Engineering an antibody Fv against an Enterococcus CDI immunity protein

The target is a CDI immunity protein domain-containing protein from Enterococcus, possibly represented here by a single domain. Its binding site spans helices and neighboring loops, mixing acidic, basic and hydrophobic side chains.

Target sequence: MMMEQDGKRVGGDSDHWIYLTNLKAYNEGFLLGVYLHFPFDEEDLAQAYQTICVGNEFVDEFGYSYEEYFITDYDVPFSVGEYDFPQSLAERFIKAVYKFDLNRK

Starting antibody Fv: VH: EVQLVESGGGVVQPGGSLRLSCAASGFTGPIIGMSWIRQAPGKGLEWVSGITAFGLTTYYRDSVKGRFTISRDNSRKTLYLQMNSLRAEDTAVYYCARKDLPKGSLEITRYWGQGTTVTVSS VL: DIVMTQTPLSLPVTPGEPASISCRSNQDLLYSNGNTYLEWYLQKPGQSPRLLIYKVSNRASGVPDRFSGSGAGTDFTLRISRVEAEDVGVYYCMQDLLDTPTFGQGTKVDIK

In silico complex, binder last:
């Protein structure tokens, strides 16, 4: 059985994003992910985690938590690693906008 | 309306400590970079310290390194400057400054608070 | 550190006449993306600084068109085509090329 939560948008208003995926759910055969759009802040990131059930309050039938994420897709003009910290990516995006004029109308 | 309001200034003896706060309100876009800039009486502007959006990186001018600590609490939308081992030359008005990326904009906007006064005297 | 040097430090002006302020850096302010990160600020008496010009020549929102910026590399100029009484205050150039911005010394503009 696939548990999937399609494409709920969180974060900023740009066309640049990461697709944040629940790692434990993925390993269990469920696709549970969210588009997190740049620019985003800590509240947006927390909302993204809640949306995909990432956190120590989300547990399986044996009490093991769904605390882990990974990045399975992205649309930014810089490379993104699967386990990059979203906070680091948000800061890289801000710097890229300031130095490279990446903000789209 | 966008506002930056500094507080925590005062009069302190050399070697003393103060903690400055800067409360941000009316911002609807993401917080980006914030900094402290100071101005001694009758003198020019001097950048003191900066911090990135999530606080992952902090920057200091050499003369305050080891004595001052910048931090932020994004849940409270507040910037801090902990100032220890204060010296007479730290006497200044301290401004909070913010860079913001407004929604749908190609430009980074810049905001300044009204300042809070720190006087270090014996 | 990038050192910003302004001239003159004091500039008496007559309303209606043009004025110029020079700013020089000790290293090139051109970033690898082709932008030059030089800003101009005005601090009116008793007020916080206000951004006038960013990236050498772009006027910030709400800044009158009598203000213009020019320059490249290490040499930059702010011009006021027709000085008005409300233009008095201290003008600063600032570099924002690296992670540690620095200001020039300031140019005090006063009515003669």
């Amino acid at each position: 059985m696939m548990m999937e939560q399609d494409g709920k948008r969180v974060g900023g208003d740009s066309d640049h994003w990461i697709y944040l995926t629940n790692l434990k759910a993925y390993n269990e055969g469920f696709l549970l992910g969210v588009y997190l759009h740049f620019p985003f802040d800590e509240e947006d990131l927390a909302q993204a985690y809640q949306t995909i059930c990432v956190g120590n309050e989300f547990v399986d039938e044996f009490g093991y938590s769904y605390e882990e994420y990974f990045i399975t897709d992205y649309d930014v003009p810089f490379s993104v690693g699967e386990y990059d910290f979203p906070q680091s990516l948000a800061e890289r995006f801000i710097k890229a906008v300031y130095k490279f004029d990446l903000n789209r109308k | 309306e966008v506002q930056l309001v500094e507080s925590g200034g005062g009069v302190v003896q050399p070697g003393g400590s103060l903690r400055l706060s800067c409360a941000a309100s009316g911002f609807t876009g993401p917080i980006i970079g914030m900094s402290w800039i100071r101005q001694a009486p009758g003198k020019g502007l001097e950048w003191v310290s900066g911090i990135t959006a999530f606080g992952l990186t902090t920057y200091y001018r050499d003369s305050v390194k080891g004595r001052f600590t910048i931090s932020r609490d994004n849940s409270r939308k507040t910037l801090y400057l902990q100032m220890n081992s204060l010296r007479a030359e730290d006497t200044a008005v301290y401004y909070c400054a913010r860079k913001d990326l407004p929604k749908g904009s190609l430009e980074i906007t810049r905001y300044w608070g009204q300042g809070t006064t720190v006087t270090v005297s014996s | 550190d990038i050192v910003m040097t302004q001239t003159p430090l004091s500039l008496p002006v007559t309303p209606g006449e043009p004025a110029s302020i020079s700013c020089r850096s000790n290293q090139d302010l051109l970033y690898s993306n082709g932008n030059t990160y030089l800003e101009w600020y005005l601090q009116k008496p008793g007020q916080s600084p206000r951004l006038l010009i960013y990236k050498v020549s772009n006027r910030a929102s709400g800044v009158p068109d009598r203000f213009s910026g020019s320059g490249a590399g290490t040499d930059f100029t702010l011009r006021i085509s027709r000085v008005e009484a409300e233009d008095v205050g201290v003008y600063y150039c600032m570099q924002d090329l690296l992670d540690t911005p620095t200001f020039g010394q300031g140019t005090k503009v006063d009515i003669k």

All structures here are models, and the effects on binding are computed estimates that no experiment has tested. Antibody residues are marked VH or VL and numbered sequentially along each chain; unmarked residues belong to the target. Each step mutates the baseline, the best design so far, and its mutations are kept only if they improve on it.

1. VH isoleucine 31 changes to phenylalanine, VH glycine 55 to arginine and VH leucine 106 to glutamine. Originally, the isoleucine has no stable contact, the glycine backbone hydrogen-bonds to Glu91, and the leucine rests against Asn103 and Arg104. The variant is a far poorer predicted binder. It yields no reliable model of the complex, and no single mutation can be blamed.

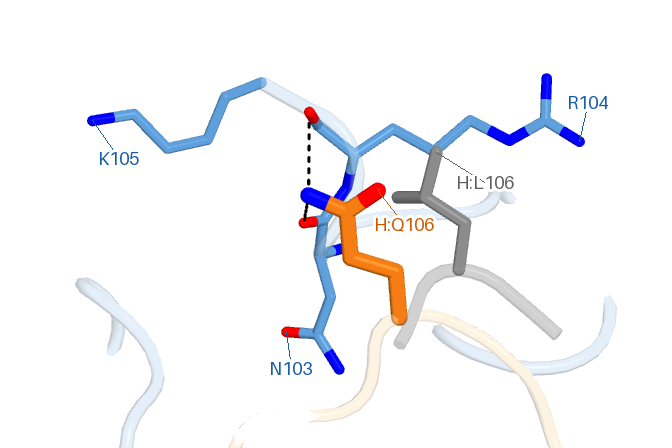
VH leucine 106 (gray) to glutamine (orange), with target Asn103, Arg104 and Lys105 in blue. Dashes in these pictures mark polar contacts in a single prediction; some don't hold up in repeat predictions, and the text doesn't count them.

2. This step takes VH proline 30 to tryptophan, VH phenylalanine 54 to tyrosine and VH leucine 101 to tyrosine. The proline touches Pro39, the leucine touches Pro39 and Val97, and the phenylalanine nestles among Phe40, Asp41, Glu42, Gln87, Ala90 and Glu91. The combination underperforms in silico. VH Tyr54 adds hydrogen bonds to the Phe40 and Asp41 backbone, but both Pro39 contacts disappear, which may outweigh that gain.

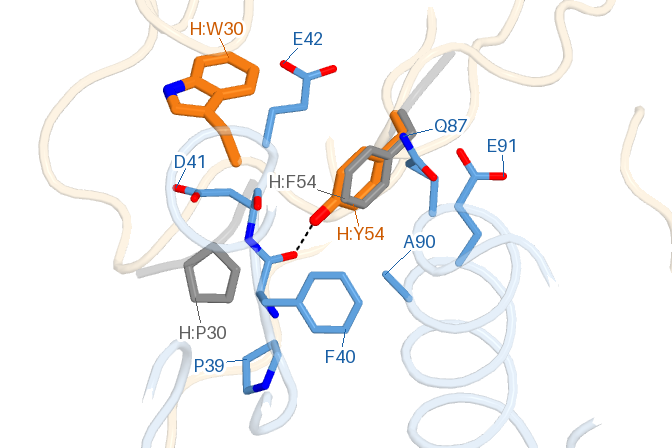
VH phenylalanine 54 to tyrosine and VH proline 30 to tryptophan, with Pro39, Phe40, Asp41 and Glu91.

3. A lone mutation, VH phenylalanine 54 to aspartate, replaces the ring lying between the Phe40 and Glu91 segments. Predicted binding is far poorer, and the antibody cannot be placed with confidence. A short carboxylate probably fills this space badly and is repelled by Asp41, Glu42 and Glu91.

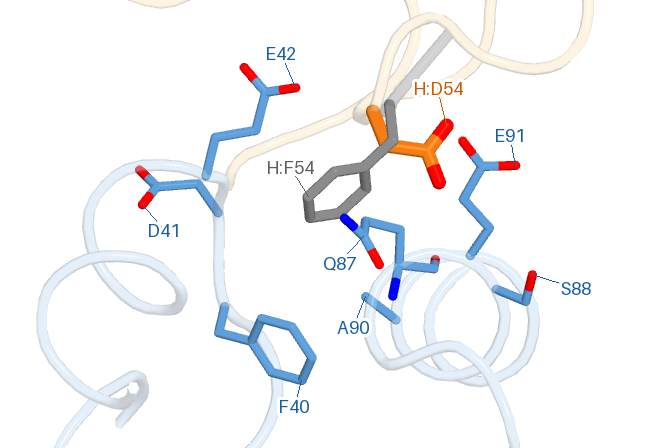
VH phenylalanine 54 to aspartate, overlaid on the earlier pose among Asp41, Glu42 and Glu91.

4. VL tyrosine 37 changes to phenylalanine. The tyrosine lies against Tyr98 and Lys99 and hydrogen-bonds to the Tyr98 backbone. This variant outperforms the baseline in silico and replaces it. The ring keeps its packing without the bond, while VH Lys99 now hydrogen-bonds to Tyr98, and VH Lys103 gains contact with Gly12 and a backbone bond to Asp13. Removing the hydroxyl may let the neighboring loops settle more favorably.

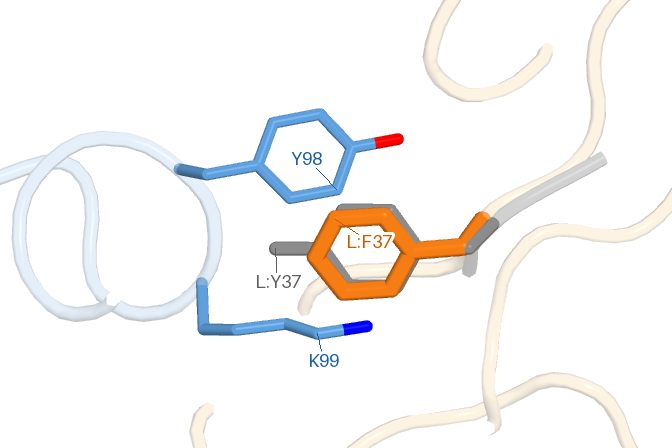
VL tyrosine 37 to phenylalanine, beside Tyr98 and Lys99.

5. The mutations are VH threonine 58 to isoleucine, VH lysine 103 to serine and VL leucine 97 to serine. The threonine has no lasting contact, the lysine meets Gly12 and Asp13 and forms a salt bridge with Asp44, and the leucine backbone bonds to Lys99. The result greatly underperforms in silico, with no dependable pose. Losing the salt bridge is one possible cause.

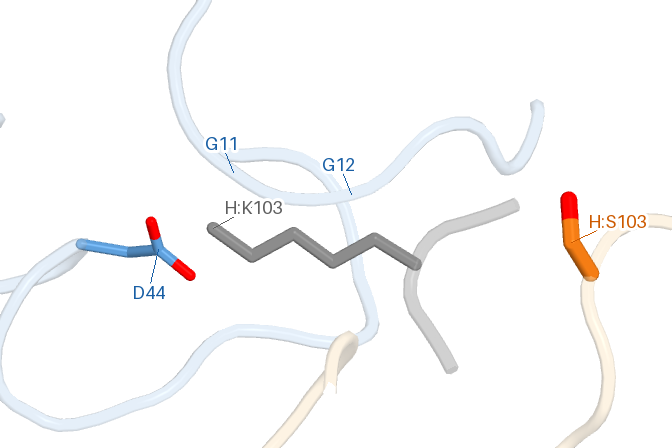
VH lysine 103 to serine, overlaid on the earlier pose near Gly11, Gly12 and Asp44.

6. Changing VL phenylalanine 37 to proline replaces the ring against Tyr98 and Lys99. The variant is a poorer predicted binder. Proline only grazes those residues, and hydrogen bonds from VL Asn35 to Asp101 and VL Asp96 to Tyr98 vanish. The ring seems to support the surrounding polar network.

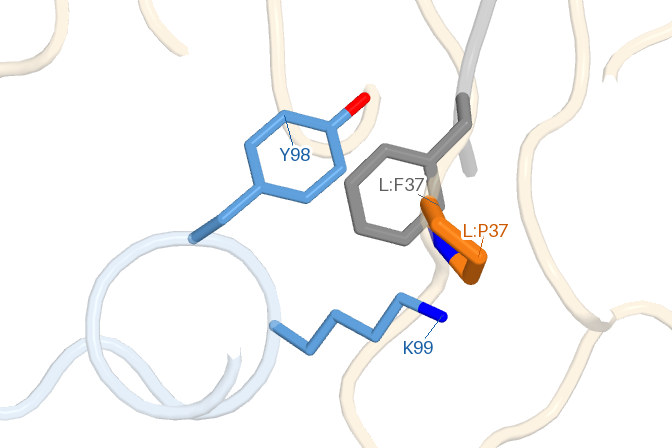
VL phenylalanine 37 to proline, with Tyr98 and Lys99.

7. VH leucine 106, now touching Pro39, Phe93 and Asn103, changes to phenylalanine. The two designs perform about equally in silico, so the baseline stands. The ring meets Leu102 and Asn103, while VH Leu101 leaves Pro39 and VH Lys103 loses its Gly12 packing and Asp13 bond. Gains and losses appear to cancel.

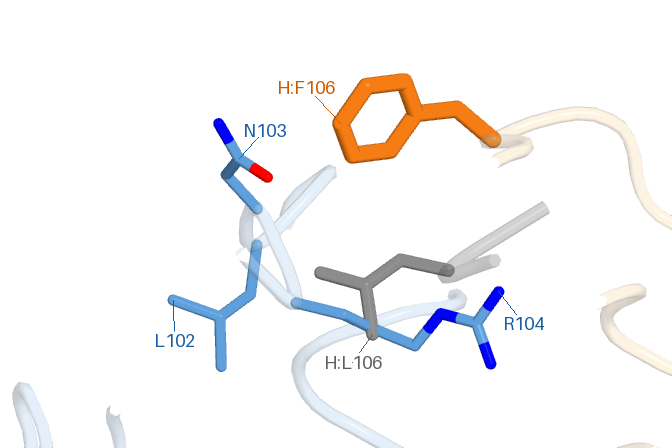
VH leucine 106 to phenylalanine near Leu102, Asn103 and Arg104, with the old binder overlaid on the new pose.

8. VH glycine 55, which only brushes Glu91, changes to proline. This is a far poorer predicted binder, without a trustworthy pose. So slight a contact explains little; proline's restricted backbone may instead distort the loop carrying VH Phe54.

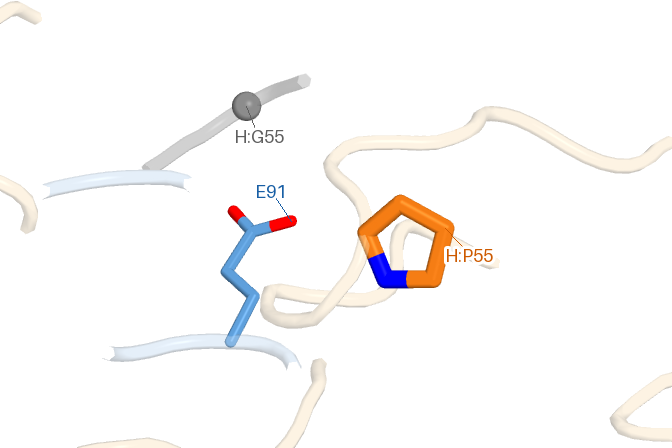
VH glycine 55 to proline, overlaid on the earlier pose beside Glu91.

9. VL serine 32 changes to lysine, VL aspartate 96 to tyrosine and VL leucine 97 to tryptophan. The serine has no regular partner, the aspartate hydrogen-bonds to Tyr98, and both aspartate and leucine bond to Lys99 through their backbones. In silico, the variant underperforms severely. No convincing complex emerges, perhaps because the large rings crowd Tyr98 and Lys99.

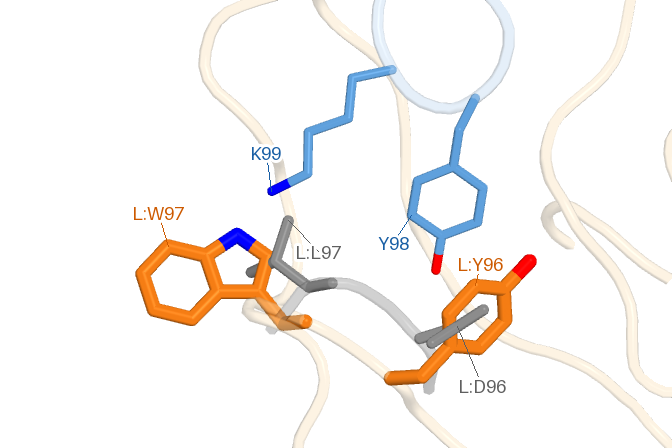
VL aspartate 96 to tyrosine and VL leucine 97 to tryptophan, beside Tyr98 and Lys99.

10. This step takes VL tyrosine 31 to arginine, VL asparagine 33 to valine and VL lysine 55 to arginine. The tyrosine covers Lys99 and Phe100, the asparagine touches Phe100 and bonds to the Lys99 backbone, and the lysine pairs with Asp101. A poorer predicted binder results. Valine retains only Phe100, neither arginine finds a steady partner, and VL Asp96 loses its hydrogen bonds. Preserving charge alone apparently does not secure a salt bridge.

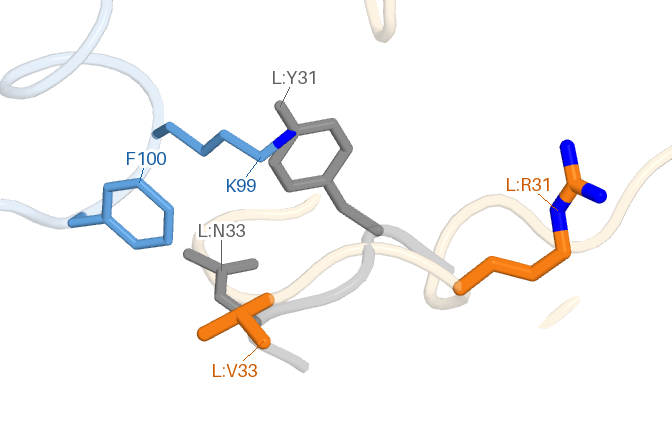
VL asparagine 33 to valine and VL tyrosine 31 to arginine, near Lys99 and Phe100.

11. VH phenylalanine 54 changes to proline, VH isoleucine 108 to leucine and VL asparagine 33 to tyrosine. The old residues contact, respectively, the pocket beside Glu91, Val97 and Tyr98, and Lys99 and Phe100. The variant underperforms by a wide margin in silico. Its placement is uncertain, although loss of the VH Phe54 ring is a plausible contributor, as in step 3.

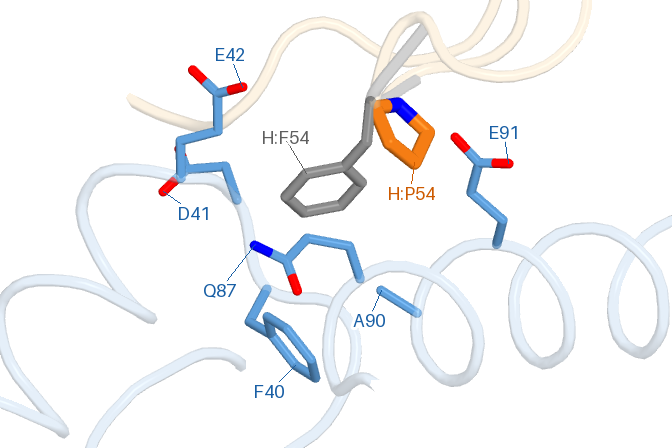
VH phenylalanine 54 to proline, overlaid on the earlier pose among Phe40, Gln87 and Glu91.

12. The mutations are VH glycine 104 to serine, VH leucine 106 to phenylalanine and VH isoleucine 108 to proline. The glycine skims Asp13, the leucine meets Pro39, Phe93 and Asn103, and the isoleucine touches Val97 and Tyr98. This is a better predicted binder and becomes the baseline. VH Phe106 lies against Asp101 and Leu102, while the serine and proline make no stable contact. VH Lys103 loses its partners, but VH Ile32 reaches Tyr98, VH Leu101 reaches Ile94, and the VH Pro102 backbone bonds to Arg104. Since the phenylalanine alone is neutral, the benefit may come from reshaping the loop.

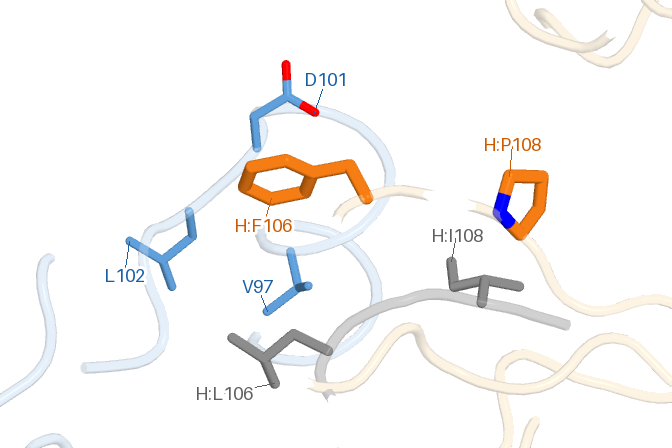
VH leucine 106 to phenylalanine and VH isoleucine 108 to proline near Val97, Asp101 and Leu102, with the old binder overlaid on the new pose.

13. VL asparagine 33 changes to tryptophan, VL phenylalanine 37 to glutamate and VL aspartate 96 to methionine. Together the old residues grip Tyr98, Lys99 and Phe100 through packing and hydrogen bonds. Predicted binding is far poorer. Tryptophan keeps only Phe100, glutamate only Tyr98, and methionine disengages. The lost hydrogen bonds probably contribute.

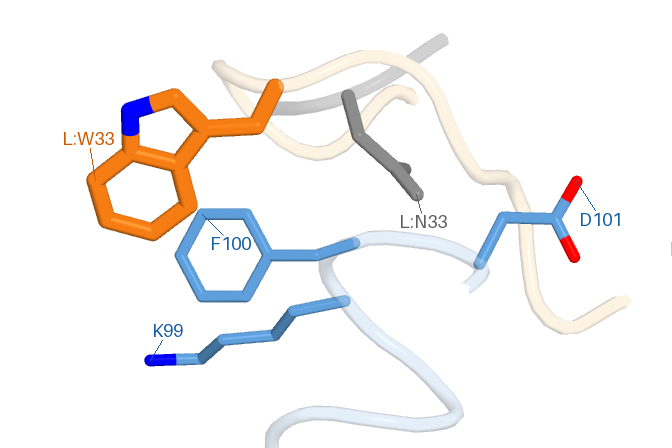
VL asparagine 33 to tryptophan, with Lys99, Phe100 and Asp101.

14. VH alanine 53, in marginal contact with Glu91 and Ile94, changes to leucine. The mutant underperforms in silico. Leucine packs against Ile94 with no evident loss elsewhere, so the contacts do not explain the result.

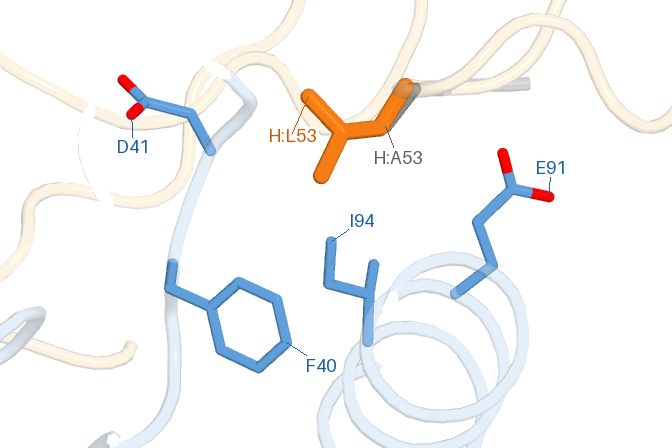
VH alanine 53 to leucine, among Phe40, Asp41, Glu91 and Ile94.

15. VH threonine 52, which hydrogen-bonds to Glu91, changes to serine. The result is a poorer predicted binder. Serine keeps that bond and packs against Glu91, but VH Pro102 loses its bond to Arg104. The threonine methyl may help organize the binding loops.

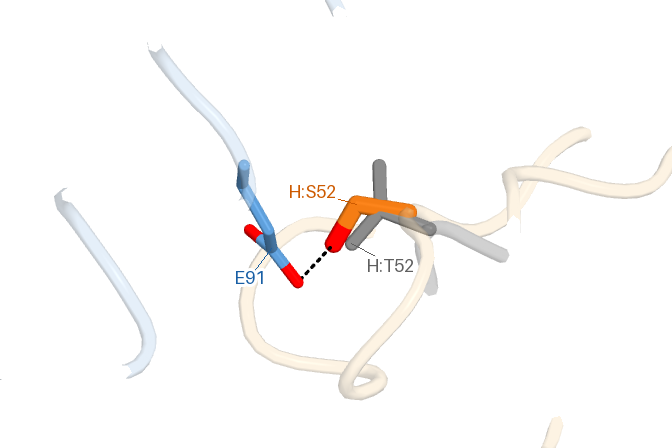
VH threonine 52 to serine, beside Glu91.

16. This step takes VH proline 30 to valine, VH glycine 33 to isoleucine and VH alanine 53 to leucine. The proline touches Pro39, the glycine has no steady partner, and the alanine grazes Glu91 and Ile94. The combination outperforms the baseline in silico and is carried forward. Valine spans Pro39, Phe40 and Asp41, leucine meets Asp41 and Ile94, and isoleucine makes no stable contact. Salt bridges form from VH Lys77 to Glu43 and VH Lys103 to Asp44, although several contacts gained in step 12 lapse. Because the leucine alone is unfavorable, its companions may accommodate it or offset its cost.

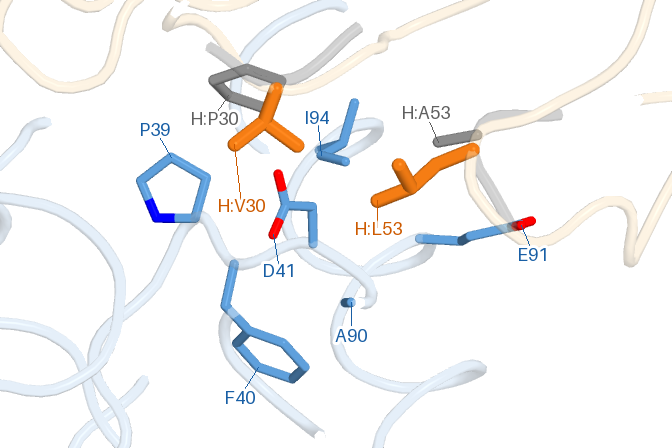
VH proline 30 to valine and VH alanine 53 to leucine, with Pro39, Phe40, Asp41 and Ile94.

17. VH leucine 53 and VH serine 105 each change to phenylalanine, and VL phenylalanine 37 to valine. The leucine contacts Asp41 and Ile94, the serine brushes Arg104, and the VL ring meets Tyr98 and Lys99. The variant is a much poorer predicted binder. VH Phe105 reaches Ser14, Phe93, Val97 and Asn103, but VH Phe53 misses Ile94, VL Val37 misses Lys99, and VL Asn35 loses its Asp101 bond. The new packing apparently cannot repay these losses.

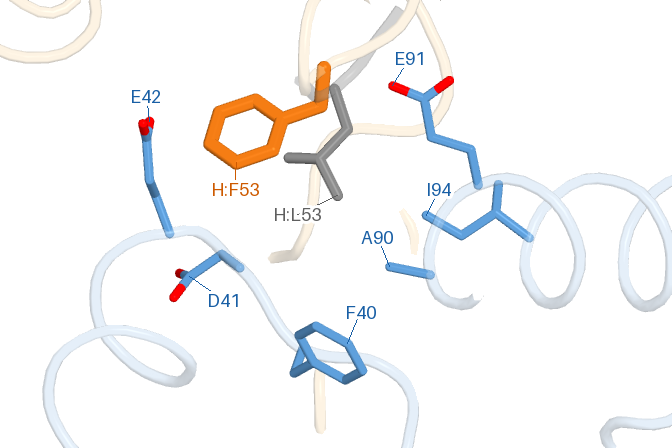
VH leucine 53 to phenylalanine, near Asp41, Glu91 and Ile94.

18. The mutations are VH phenylalanine 54 to isoleucine, VH leucine 101 to isoleucine and VL asparagine 33 to arginine. The ring fills the pocket beside Glu91, the leucine touches Pro39 and Val97, and the asparagine engages Lys99 and Phe100. This design underperforms sharply in silico. VH Ile101 preserves its contacts, but VH Ile54 reaches only Gln87 and Glu91, and VL Arg33 lacks the Lys99 backbone bond. An underfilled pocket and the missing bond are likely contributors.

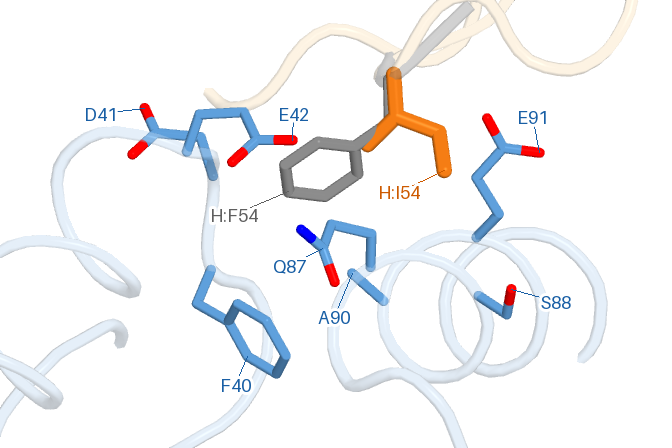
VH phenylalanine 54 to isoleucine, among Asp41, Glu42, Gln87, Ala90 and Glu91.

The best design comes from step 16 and is a far better predicted binder than the start, with a confidently modeled interface. It carries VL Phe37 and, in VH, Val30, Ile33, Leu53, Ser104, Phe106 and Pro108.

Final sequence: VH: EVQLVESGGGVVQPGGSLRLSCAASGFTGVIIIMSWIRQAPGKGLEWVSGITLFGLTTYYRDSVKGRFTISRDNSRKTLYLQMNSLRAEDTAVYYCARKDLPKSSFEPTRYWGQGTTVTVSS VL: DIVMTQTPLSLPVTPGEPASISCRSNQDLLYSNGNTFLEWYLQKPGQSPRLLIYKVSNRASGVPDRFSGSGAGTDFTLRISRVEAEDVGVYYCMQDLLDTPTFGQGTKVDIK

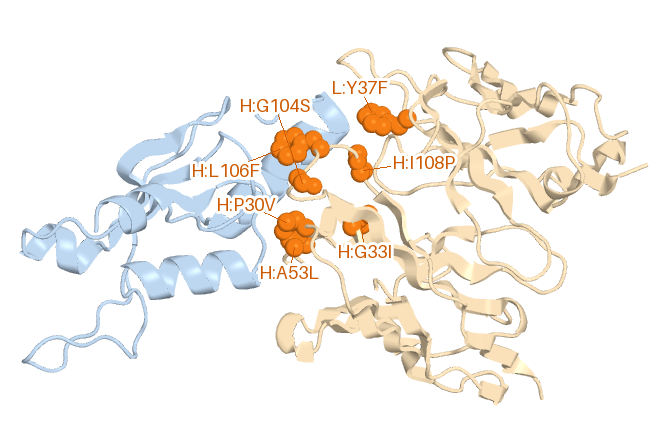
The final complex, with the target in pale blue, the antibody in pale orange and the changed side chains as orange spheres.

The predictions favor a phenylalanine at VH 54 in the pocket bordered by Asp41, Glu42 and Glu91, flanked by VH Thr52 and a flexible VH Gly55. In the best model, hydrophobic side chains at VH 30, 32, 53, 101 and 106 cover Pro39, Phe93, Ile94 and Val97, while lysines at VH 77 and 103 pair with Glu43 and Asp44. Along the stretch from Tyr98 to Asp101, the favored arrangement has aromatic rings at VL 31 and 37, short hydrogen-bonding side chains at VL 33, 35 and 96, and lysine at VL 55, though only VL 37 is tested alone. The predictions argue against aspartate at VH 54, proline at VH 55 or VL 37, and combinations that sacrifice the VL Asn33 and VL Asp96 hydrogen bonds to the target's Tyr98 and Lys99.